Target, a protein kinase domain-containing protein: MEMNENCDVYSFGVVTLEVIMGKHPGDLISLLSSSSSSSATTSTAHGILLKDVLDQRLEPPRNQVARIVASVAKLAFACLETNPQSRPTMQQISRELSIKRSPLSEMFGEITLGQLLV

Starting binder, a 117-residue nanobody: QLQLVESGGGLVQAGGSMRLSCAASGFSDPFYMGWHRQAPGKQRELVAKIVYERISYDDSVKGRFTISRDNTKNTVYLQMNSLKVEDTAVYYCAALTTYDGGAYEYWGQGTQVTVSS

A model of the two together, with the target as the first chain:
Amino acid sequence: MEMNENCDVYSFGVVTLEVIMGKHPGDLISLLSSSSSSSATTSTAHGILLKDVLDQRLEPPRNQVARIVASVAKLAFACLETNPQSRPTMQQISRELSIKRSPLSEMFGEITLGQLLV
Amino acid sequence: QLQLVESGGGLVQAGGSMRLSCAASGFSDPFYMGWHRQAPGKQRELVAKIVYERISYDDSVKGRFTISRDNTKNTVYLQMNSLKVEDTAVYYCAALTTYDGGAYEYWGQGTQVTVSS
């Protein structure tokens, strides 16, 4: 049974964004699919701060939680890549989630969506 | 058809106040609306924005400017208090909307704000 791994990866991306945003991620998914089209159109979207799209009922994350949120968001964006061949595998996702990273300092509030899309 | 129209600009003395409006015709629910400005010889810069329910300001205007949105009229406002000569610029409204798998950026034509000393 070759469950569609690309579908599983994409679903992980959608659920992950929904969890950190506290809402359906349709707008951000549309941004991702449009990122390579008009240059002038995408510059404003890429300047949107990660902190501004997070679940507004929660205080901004700090330290280790901030590192985890930033890492998970970047991974989710990679999982939502329009080209399925560009997406990470489920094994790569599991490995990325296991890596221990140092806490983020004050710079979490300056992370842009454009920085996460690279 | 989607259109952004700014109004409310003009001449004002330093220390004064002014309110800009941006009417967003044909938009159903843009997740981003914001104000940008461009002074002569300078690059366009962000002034204030609303992303979903989150409001953010450029440091140069914090405490003096207030962005707000009237969802029933699909209009965004910029209340500018304690105006300085360096606030002189053309002010542009911007919106991002999404449609059928795409995201689109719209800009108004701009409204001039001139702050005299």
């Amino acid at each position: 049974m070759e469950m569609n791994e690309n579908c599983d990866v994409y679903s992980f991306g959608v659920v992950t964004l929904e969890v950190i945003m506290g809402k359906h991620p349709g707008d951000l998914i549309s941004l991702l699919s449009s990122s390579s089209s008009s240059s002038a159109t995408t510059s404003t979207a890429h300047g949107i701060l990660l902190k501004d799209v997070l679940d507004q009922r929660l205080e901004p994350p700090r330290n280790q939680v901030a590192r985890i949120v930033a890492s998970v968001a970047k991974l989710a964006f990679a999982c939502l890549e329009t080209n399925p061949q560009s997406r990470p595998t489920m094994q790569q996702i599991s490995r990325e989630l296991s890596i221990k990273r140092s806490p983020l300092s004050e710079m979490f509030g300056e992370i842009t969506l454009g920085q996460l899309l690279v | 058809q989607l259109q952004l129209v700014e109004s409310g600009g003009g001449l004002v003395q330093a220390g004064g106040s002014m309110r800009l409006s941006c009417a967003a015709s044909g938009f159903s629910d843009p997740f981003y609306m914001g104000w940008h400005r461009q002074a002569p010889g300078k690059q366009r810069e962000l002034v204030a924005k609303i992303v979903y329910e989150r409001i953010s300001y450029d440091d140069s205007v914090k405490g003096r400017f207030t962005i707000s949105r009237d969802n029933t009229k699909n209009t965004v406002y910029l209340q500018m208090n304690s105006l300085k000569v360096e606030d002189t610029a053309v002010y542009y409204c911007a919106a991002l909307t999404t449609y059928d798998g795409g995201a689109y950026e719209y800009w108004g034509q701009g409204t001039q704000v001139t702050v005299s000393s």

The site is mostly helical. The nanobody's CDR2 loop faces target Lys23, Asp27, Asp52 and Gln56, CDR1 lies against target Ile48, and CDR3 reaches target Ser30, Leu31, Ser34 and Thr44. Numbering runs sequentially along each chain, without an antibody scheme.

All structures and binding effects here come from computation rather than experiment. Each variant is compared with the parent sequence, meaning the best design so far.

## Variant 1: Tyr52Phe/Glu53Gly

In CDR2, Tyr52 hydrogen-bonds to target Asp27 and touches Met21, Lys23 and Val53. Its neighbour Glu53 forms a salt bridge with target Lys23 and contacts Gln56. Carrying Tyr52Phe/Glu53Gly, the binder is predicted to bind less well than the parent sequence. No reliable docked structure emerges. Losing either polar interaction could be responsible.

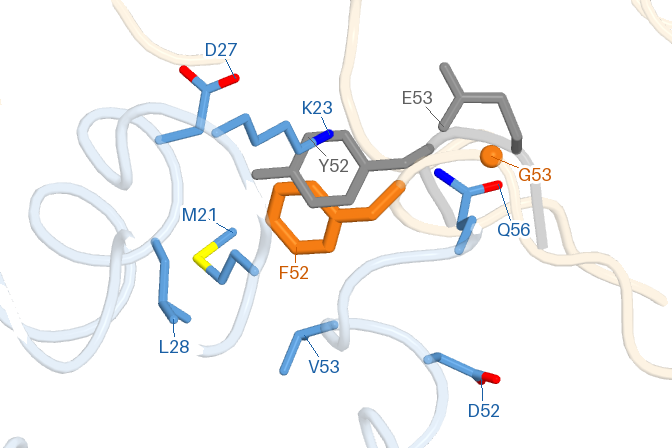
Tyr52Phe/Glu53Gly near target Lys23, Asp27 and Gln56, with old side chains in gray, new ones in orange and target residues in blue. Throughout, dashed lines are the polar contacts of just the one model drawn; only those that persist from model to model count as bonds in the text.

## Variant 2: Arg54Asn

Arg54 in CDR2 hydrogen-bonds to the backbone of target Lys51 and rests against Asp52 and Gln56. If the binder acquires Arg54Asn, the complex is expected to be more stable. Asn54 keeps that packing but bonds to the backbone of target Asp52 instead, suggesting that a short amide fits here better than a long, flexible cation. The mutation joins the parent sequence.

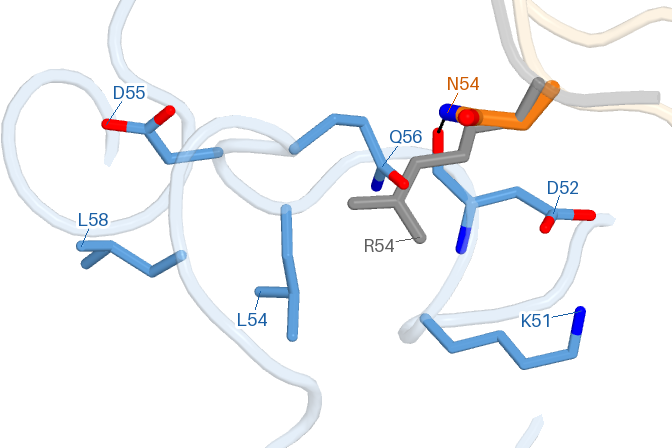
Arg54Asn beside target Lys51, Asp52 and Gln56.

## Variant 3: Asn54Arg/Gly102Thr

Asn54 holds the target's Asp52 backbone, while Gly102 in CDR3 only grazes target Ser30 and Ser34. Predicted binding by the Asn54Arg/Gly102Thr variant trails that of the parent sequence. Arg54 loses the backbone bond, and Thr102 stays peripheral. Binder Gly101 gains a backbone bond to target Ser30, and binder Phe31 leaves target Ile48. Given variant 2, the reversion is the likely cause, though threonine may contribute.

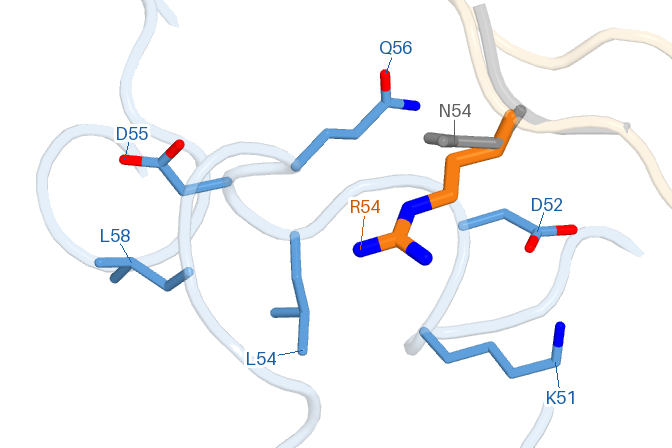
Asn54Arg beside target Lys51, Asp52 and Gln56.

## Variant 4: Tyr52Phe

This mutation removes only the hydroxyl through which binder Tyr52 bonds to target Asp27. The prediction flags Tyr52Phe as probably looser than the parent sequence. The ring still contacts target Met21, Lys23 and Asp27, and adds Val53. Nearby contacts shift, with binder Lys49 gaining a salt bridge to target Asp52 as binder Asn54 loses its packing there. The gains apparently cannot replace the hydroxyl's hydrogen bond.

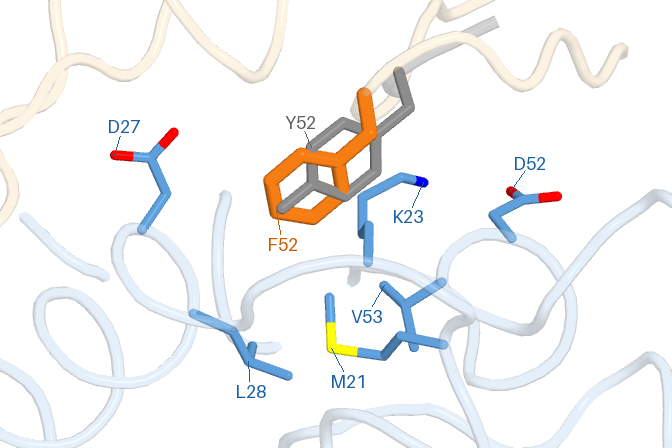
Tyr52Phe among target Met21, Lys23, Asp27 and Val53.

## Variant 5: Val51Ile/Tyr52Phe

Val51 in CDR2 sits against target Ile48 and Asp52, next to the tyrosine that bonds to target Asp27. After Val51Ile/Tyr52Phe, modelled binding of the target deteriorates sharply. The binder cannot be placed with confidence. The bulkier isoleucine may compound the missing hydroxyl by crowding a snug contact, but it is not tested alone.

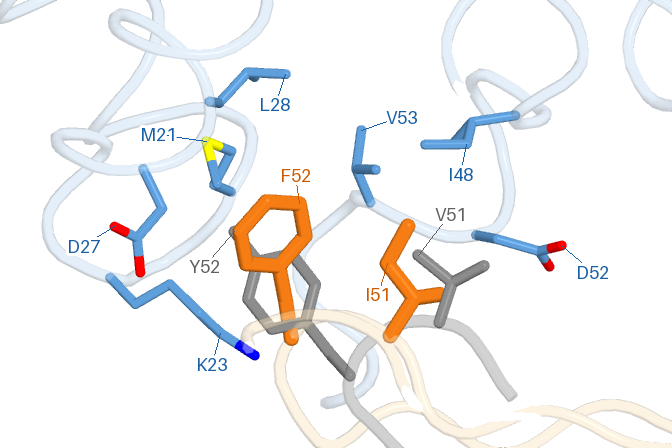
Val51Ile/Tyr52Phe near target Asp27, Ile48 and Asp52.

## Variant 6: Ser56Ala

Ser56 in CDR2 hydrogen-bonds to target Asp52. In the Ser56Ala variant, recognition of the target is predicted to be poorer. Alanine hardly reaches the aspartate and has no hydroxyl to offer its carboxylate, which probably explains the loss.

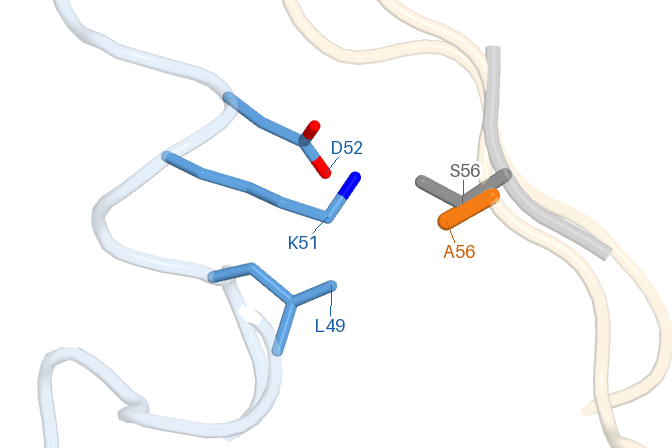
Ser56Ala beside target Leu49, Lys51 and Asp52.

## Variant 7: Phe31Glu

Phe31 in CDR1 lays its ring against target Asp27 and Ile48. Carrying Phe31Glu, the binder is essentially unchanged in predicted binding. However, it docks differently, with Glu31 against target Gln115, so this does not show that the original site accepts a negative charge beside Asp27. The parent sequence keeps Phe31.

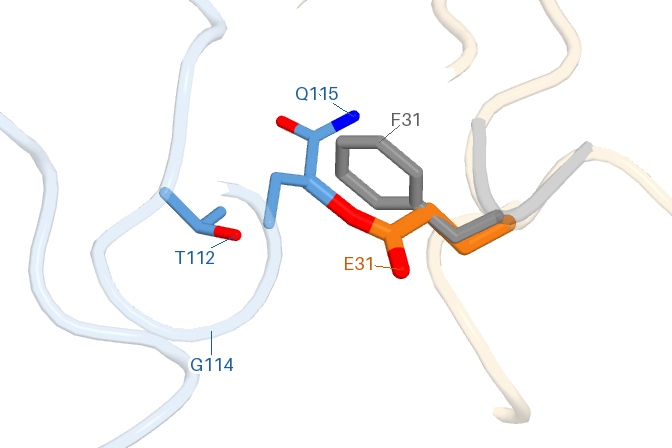
Phe31Glu near target Thr112, Gly114 and Gln115, with the old binder laid onto the new pose.

## Variant 8: Tyr52Phe/Thr98Gly

Tyr52 in CDR2 and Thr98 in CDR3 both hydrogen-bond to target Asp27, and Thr98 also touches target Ser30. With Tyr52Phe/Thr98Gly, the complex is expected to be far less stable. There is no dependable structure to inspect, but the likely problem is that the target's carboxylate loses its hydroxyl partners in both loops. Glycine may also loosen CDR3.

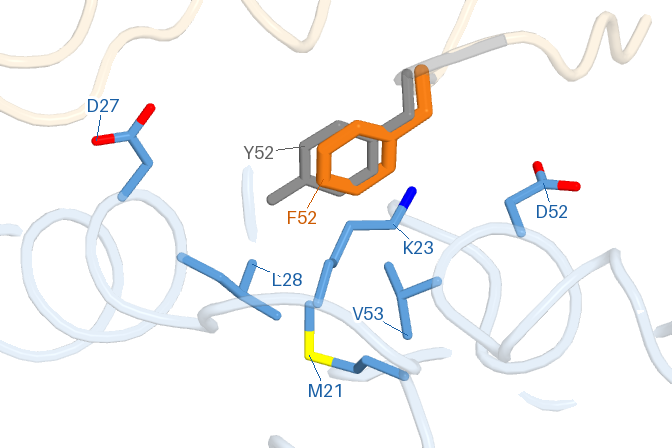
Tyr52Phe near target Met21, Lys23 and Asp27.

## Variant 9: Lys49Trp

Lys49 in CDR2 bonds to the backbone of target Gly47 and leans on target Leu49. Computed binding by the Lys49Trp variant resembles that of the parent sequence. Tryptophan keeps the leucine contact and hydrogen-bonds to target Asp52, while binder Ser56 gains a bond to target Lys51. It looks like an even trade, and the mutation is not kept.

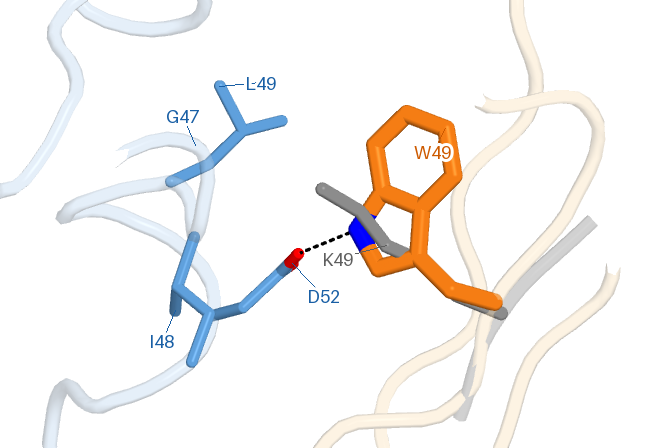
Lys49Trp near target Gly47, Leu49 and Asp52.

## Variant 10: Tyr32Leu/Ala103Gly

Tyr32 in CDR1 covers target Thr44 and Ile48. Ala103 in CDR3 nestles against target Leu31, its backbone bonding to target Ser34. Tyr32Leu/Ala103Gly is predicted to be much looser than the parent sequence. No convincing binding arrangement is found. Both mutations shrink side chains that meet nonpolar surface, so either could be to blame.

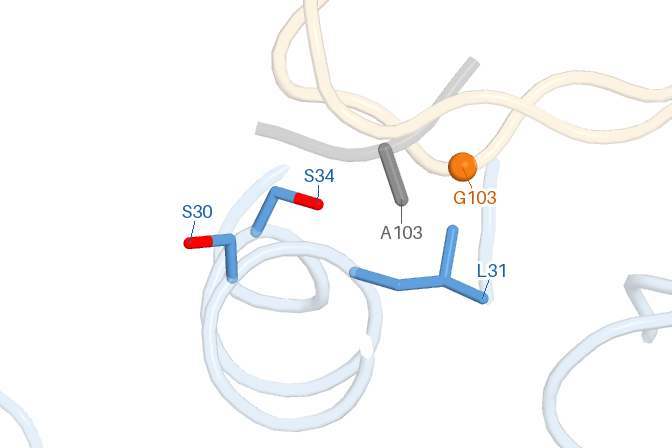
Ala103Gly beside target Ser30, Leu31 and Ser34.

## Variant 11: Ala103Ser

This mutation adds a hydroxyl to the Ala103 methyl group, which faces target Leu31. After Ala103Ser, predicted binding deteriorates greatly. The docking is too uncertain to reveal contacts. Plausibly, a slightly larger, polar group fits poorly against the leucine and disturbs the backbone bond to target Ser34.

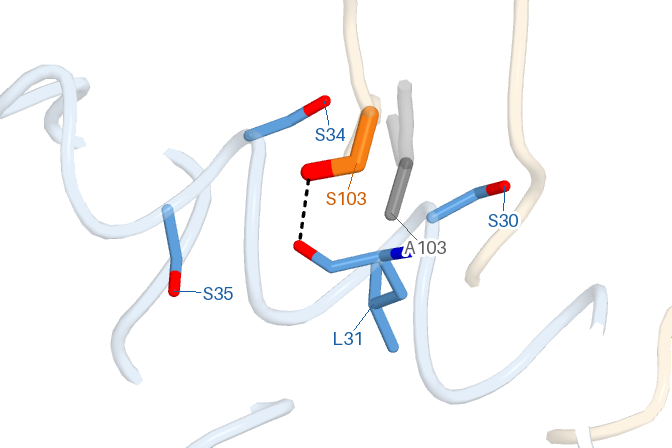
Ala103Ser beside target Ser30, Leu31, Ser34 and Ser35.

## Variant 12: Glu105Asp

In the parent sequence's model, Glu105 in CDR3 touches and hydrogen-bonds to target Thr42 and Thr44. In the Glu105Asp variant, computed recognition of the target is poorer. Aspartate bonds to target Thr41 and Thr44 but lies closely against only Thr41. Since the charge is unchanged, its shorter reach is the probable drawback.

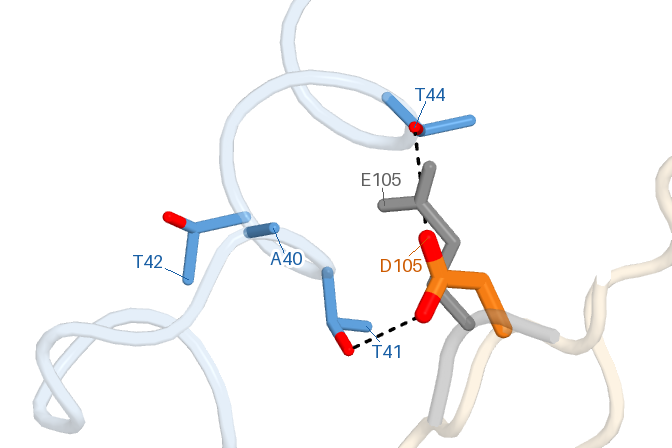
Glu105Asp near target Thr41, Thr42 and Thr44.

## Variant 13: Gly102Arg

Gly102 in CDR3 sits at the interface's edge, just brushing target Ser30 and Ser34. Carrying Gly102Arg, the binder is improved in predicted binding. Arginine makes the same glancing contact, and binder Phe31 loses touch with target Ile48, so the contacts do not explain the gain. Arg102 joins Asn54 in the parent sequence.

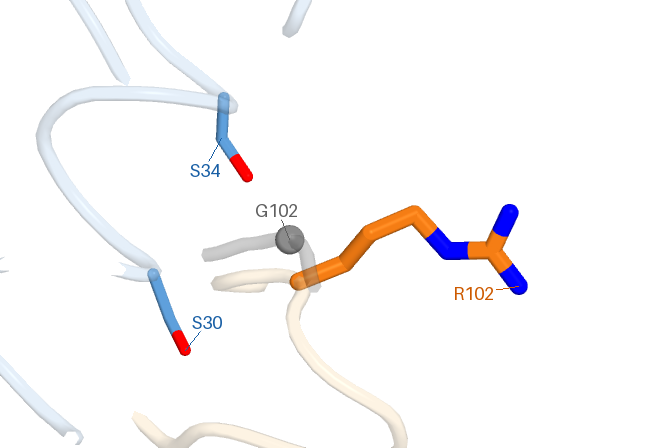
Gly102Arg near target Ser30 and Ser34.

## Variant 14: Gly101Arg

Next door in CDR3, Gly101 bonds through its backbone to target Ser30. If the binder acquires Gly101Arg, the complex is expected to be about as stable as before. Arg101 loses that bond and merely skims target Ser30 and Ser33, suggesting that the bond contributes little. The glycine stays.

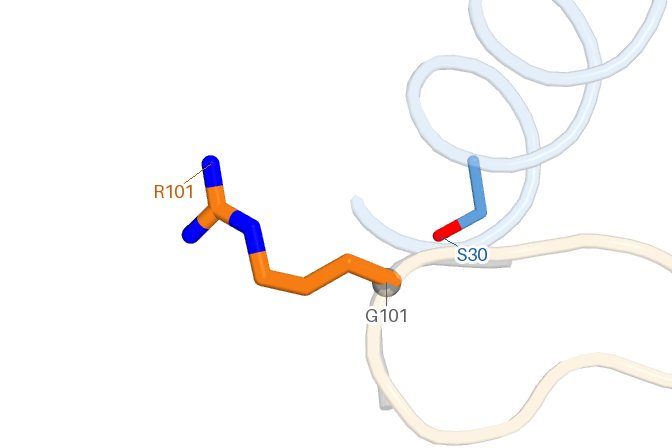
Gly101Arg near target Ser30.

## Variant 15: Lys49Met/Thr98Ser

Binder Lys49 meets the target's Gly47 backbone and Leu49. Binder Thr98 bonds to target Asp27 and presses against both it and Ser30. Predicted binding by the Lys49Met/Thr98Ser variant surpasses that of the parent sequence.

Met49 gives up the backbone bond and lies across target Ile48 and Leu49. Ser98 sheds packing but retains the bond to target Asp27, and binder Ala103 gains contact with target Ser30. Methionine may suit the hydrophobic patch, and serine may let CDR3 settle closer, but their contributions cannot be separated. Both are carried forward.

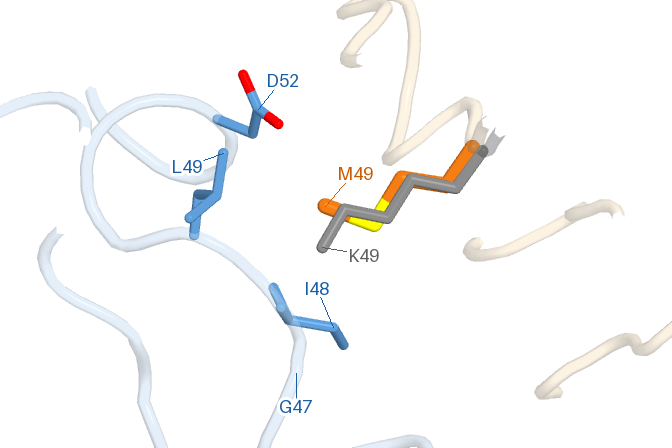
Lys49Met beside target Gly47, Ile48 and Leu49.

## Variant 16: Ser98Gly/Glu105Gln

In CDR3, Ser98 bonds to target Asp27, while Glu105 now touches target Thr41 and Thr44 and bonds to the latter. The prediction marks Ser98Gly/Glu105Gln as probably looser than the parent sequence. Gly98 makes no consistent contact, and Gln105 holds target Thr44 but loses Thr41. The missing bond to Asp27 is a plausible cause, although removing the glutamate's charge may matter too.

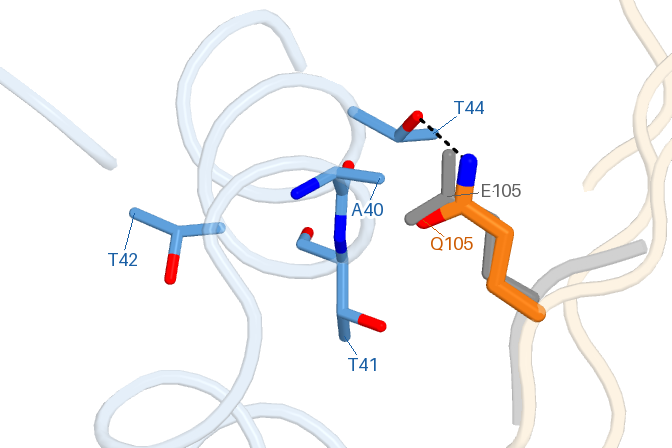
Glu105Gln near target Thr41, Thr42 and Thr44.

## What this target wants

The best design is variant 15, which carries Lys49Met/Arg54Asn/Thr98Ser/Gly102Arg. It is predicted to bind far better than the starting nanobody, with moderate confidence in the modelled interface.

Final sequence: QLQLVESGGGLVQAGGSMRLSCAASGFSDPFYMGWHRQAPGKQRELVAMIVYENISYDDSVKGRFTISRDNTKNTVYLQMNSLKVEDTAVYYCAALTSYDGRAYEYWGQGTQVTVSS

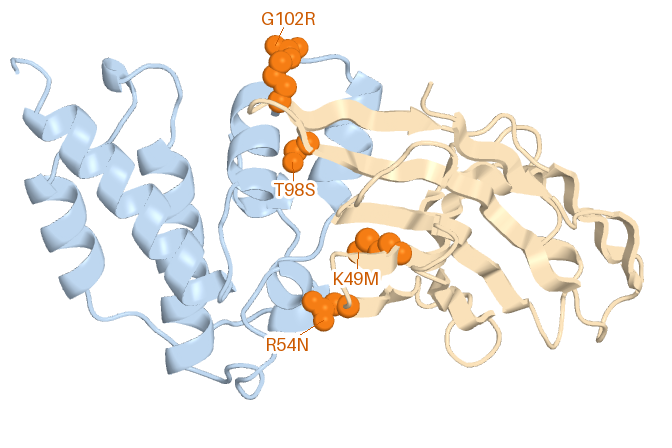
The final complex, with the target in pale blue, the binder in pale orange and side chains that differ from the start as orange spheres.

The predictions favor hydroxyl groups aimed at the target's aspartates: binder Tyr52 and a serine or threonine at 98 for Asp27, and binder Ser56 for Asp52. At binder position 54, they prefer asparagine, bonded to the target backbone, over arginine. At 105, glutamate suits the target's threonines better than the shorter aspartate.

Around these polar contacts, the favored design sets binder Tyr32, Met49 and Val51 against target Ile48, and binder Phe31 and the small, nonpolar Ala103 against target Leu31. Binder position 49 accepts varied side chains, and arginine is favored at 102 for unclear reasons, with no matching benefit at 101.

The predictions argue against removing the binder's hydroxyls at 52 or 56, shortening Glu105 and, especially, putting serine at 103. Glycine at 53, 98 or 103, leucine at 32, isoleucine at 51 and glutamine at 105 also deserve caution, though each appears only alongside another mutation.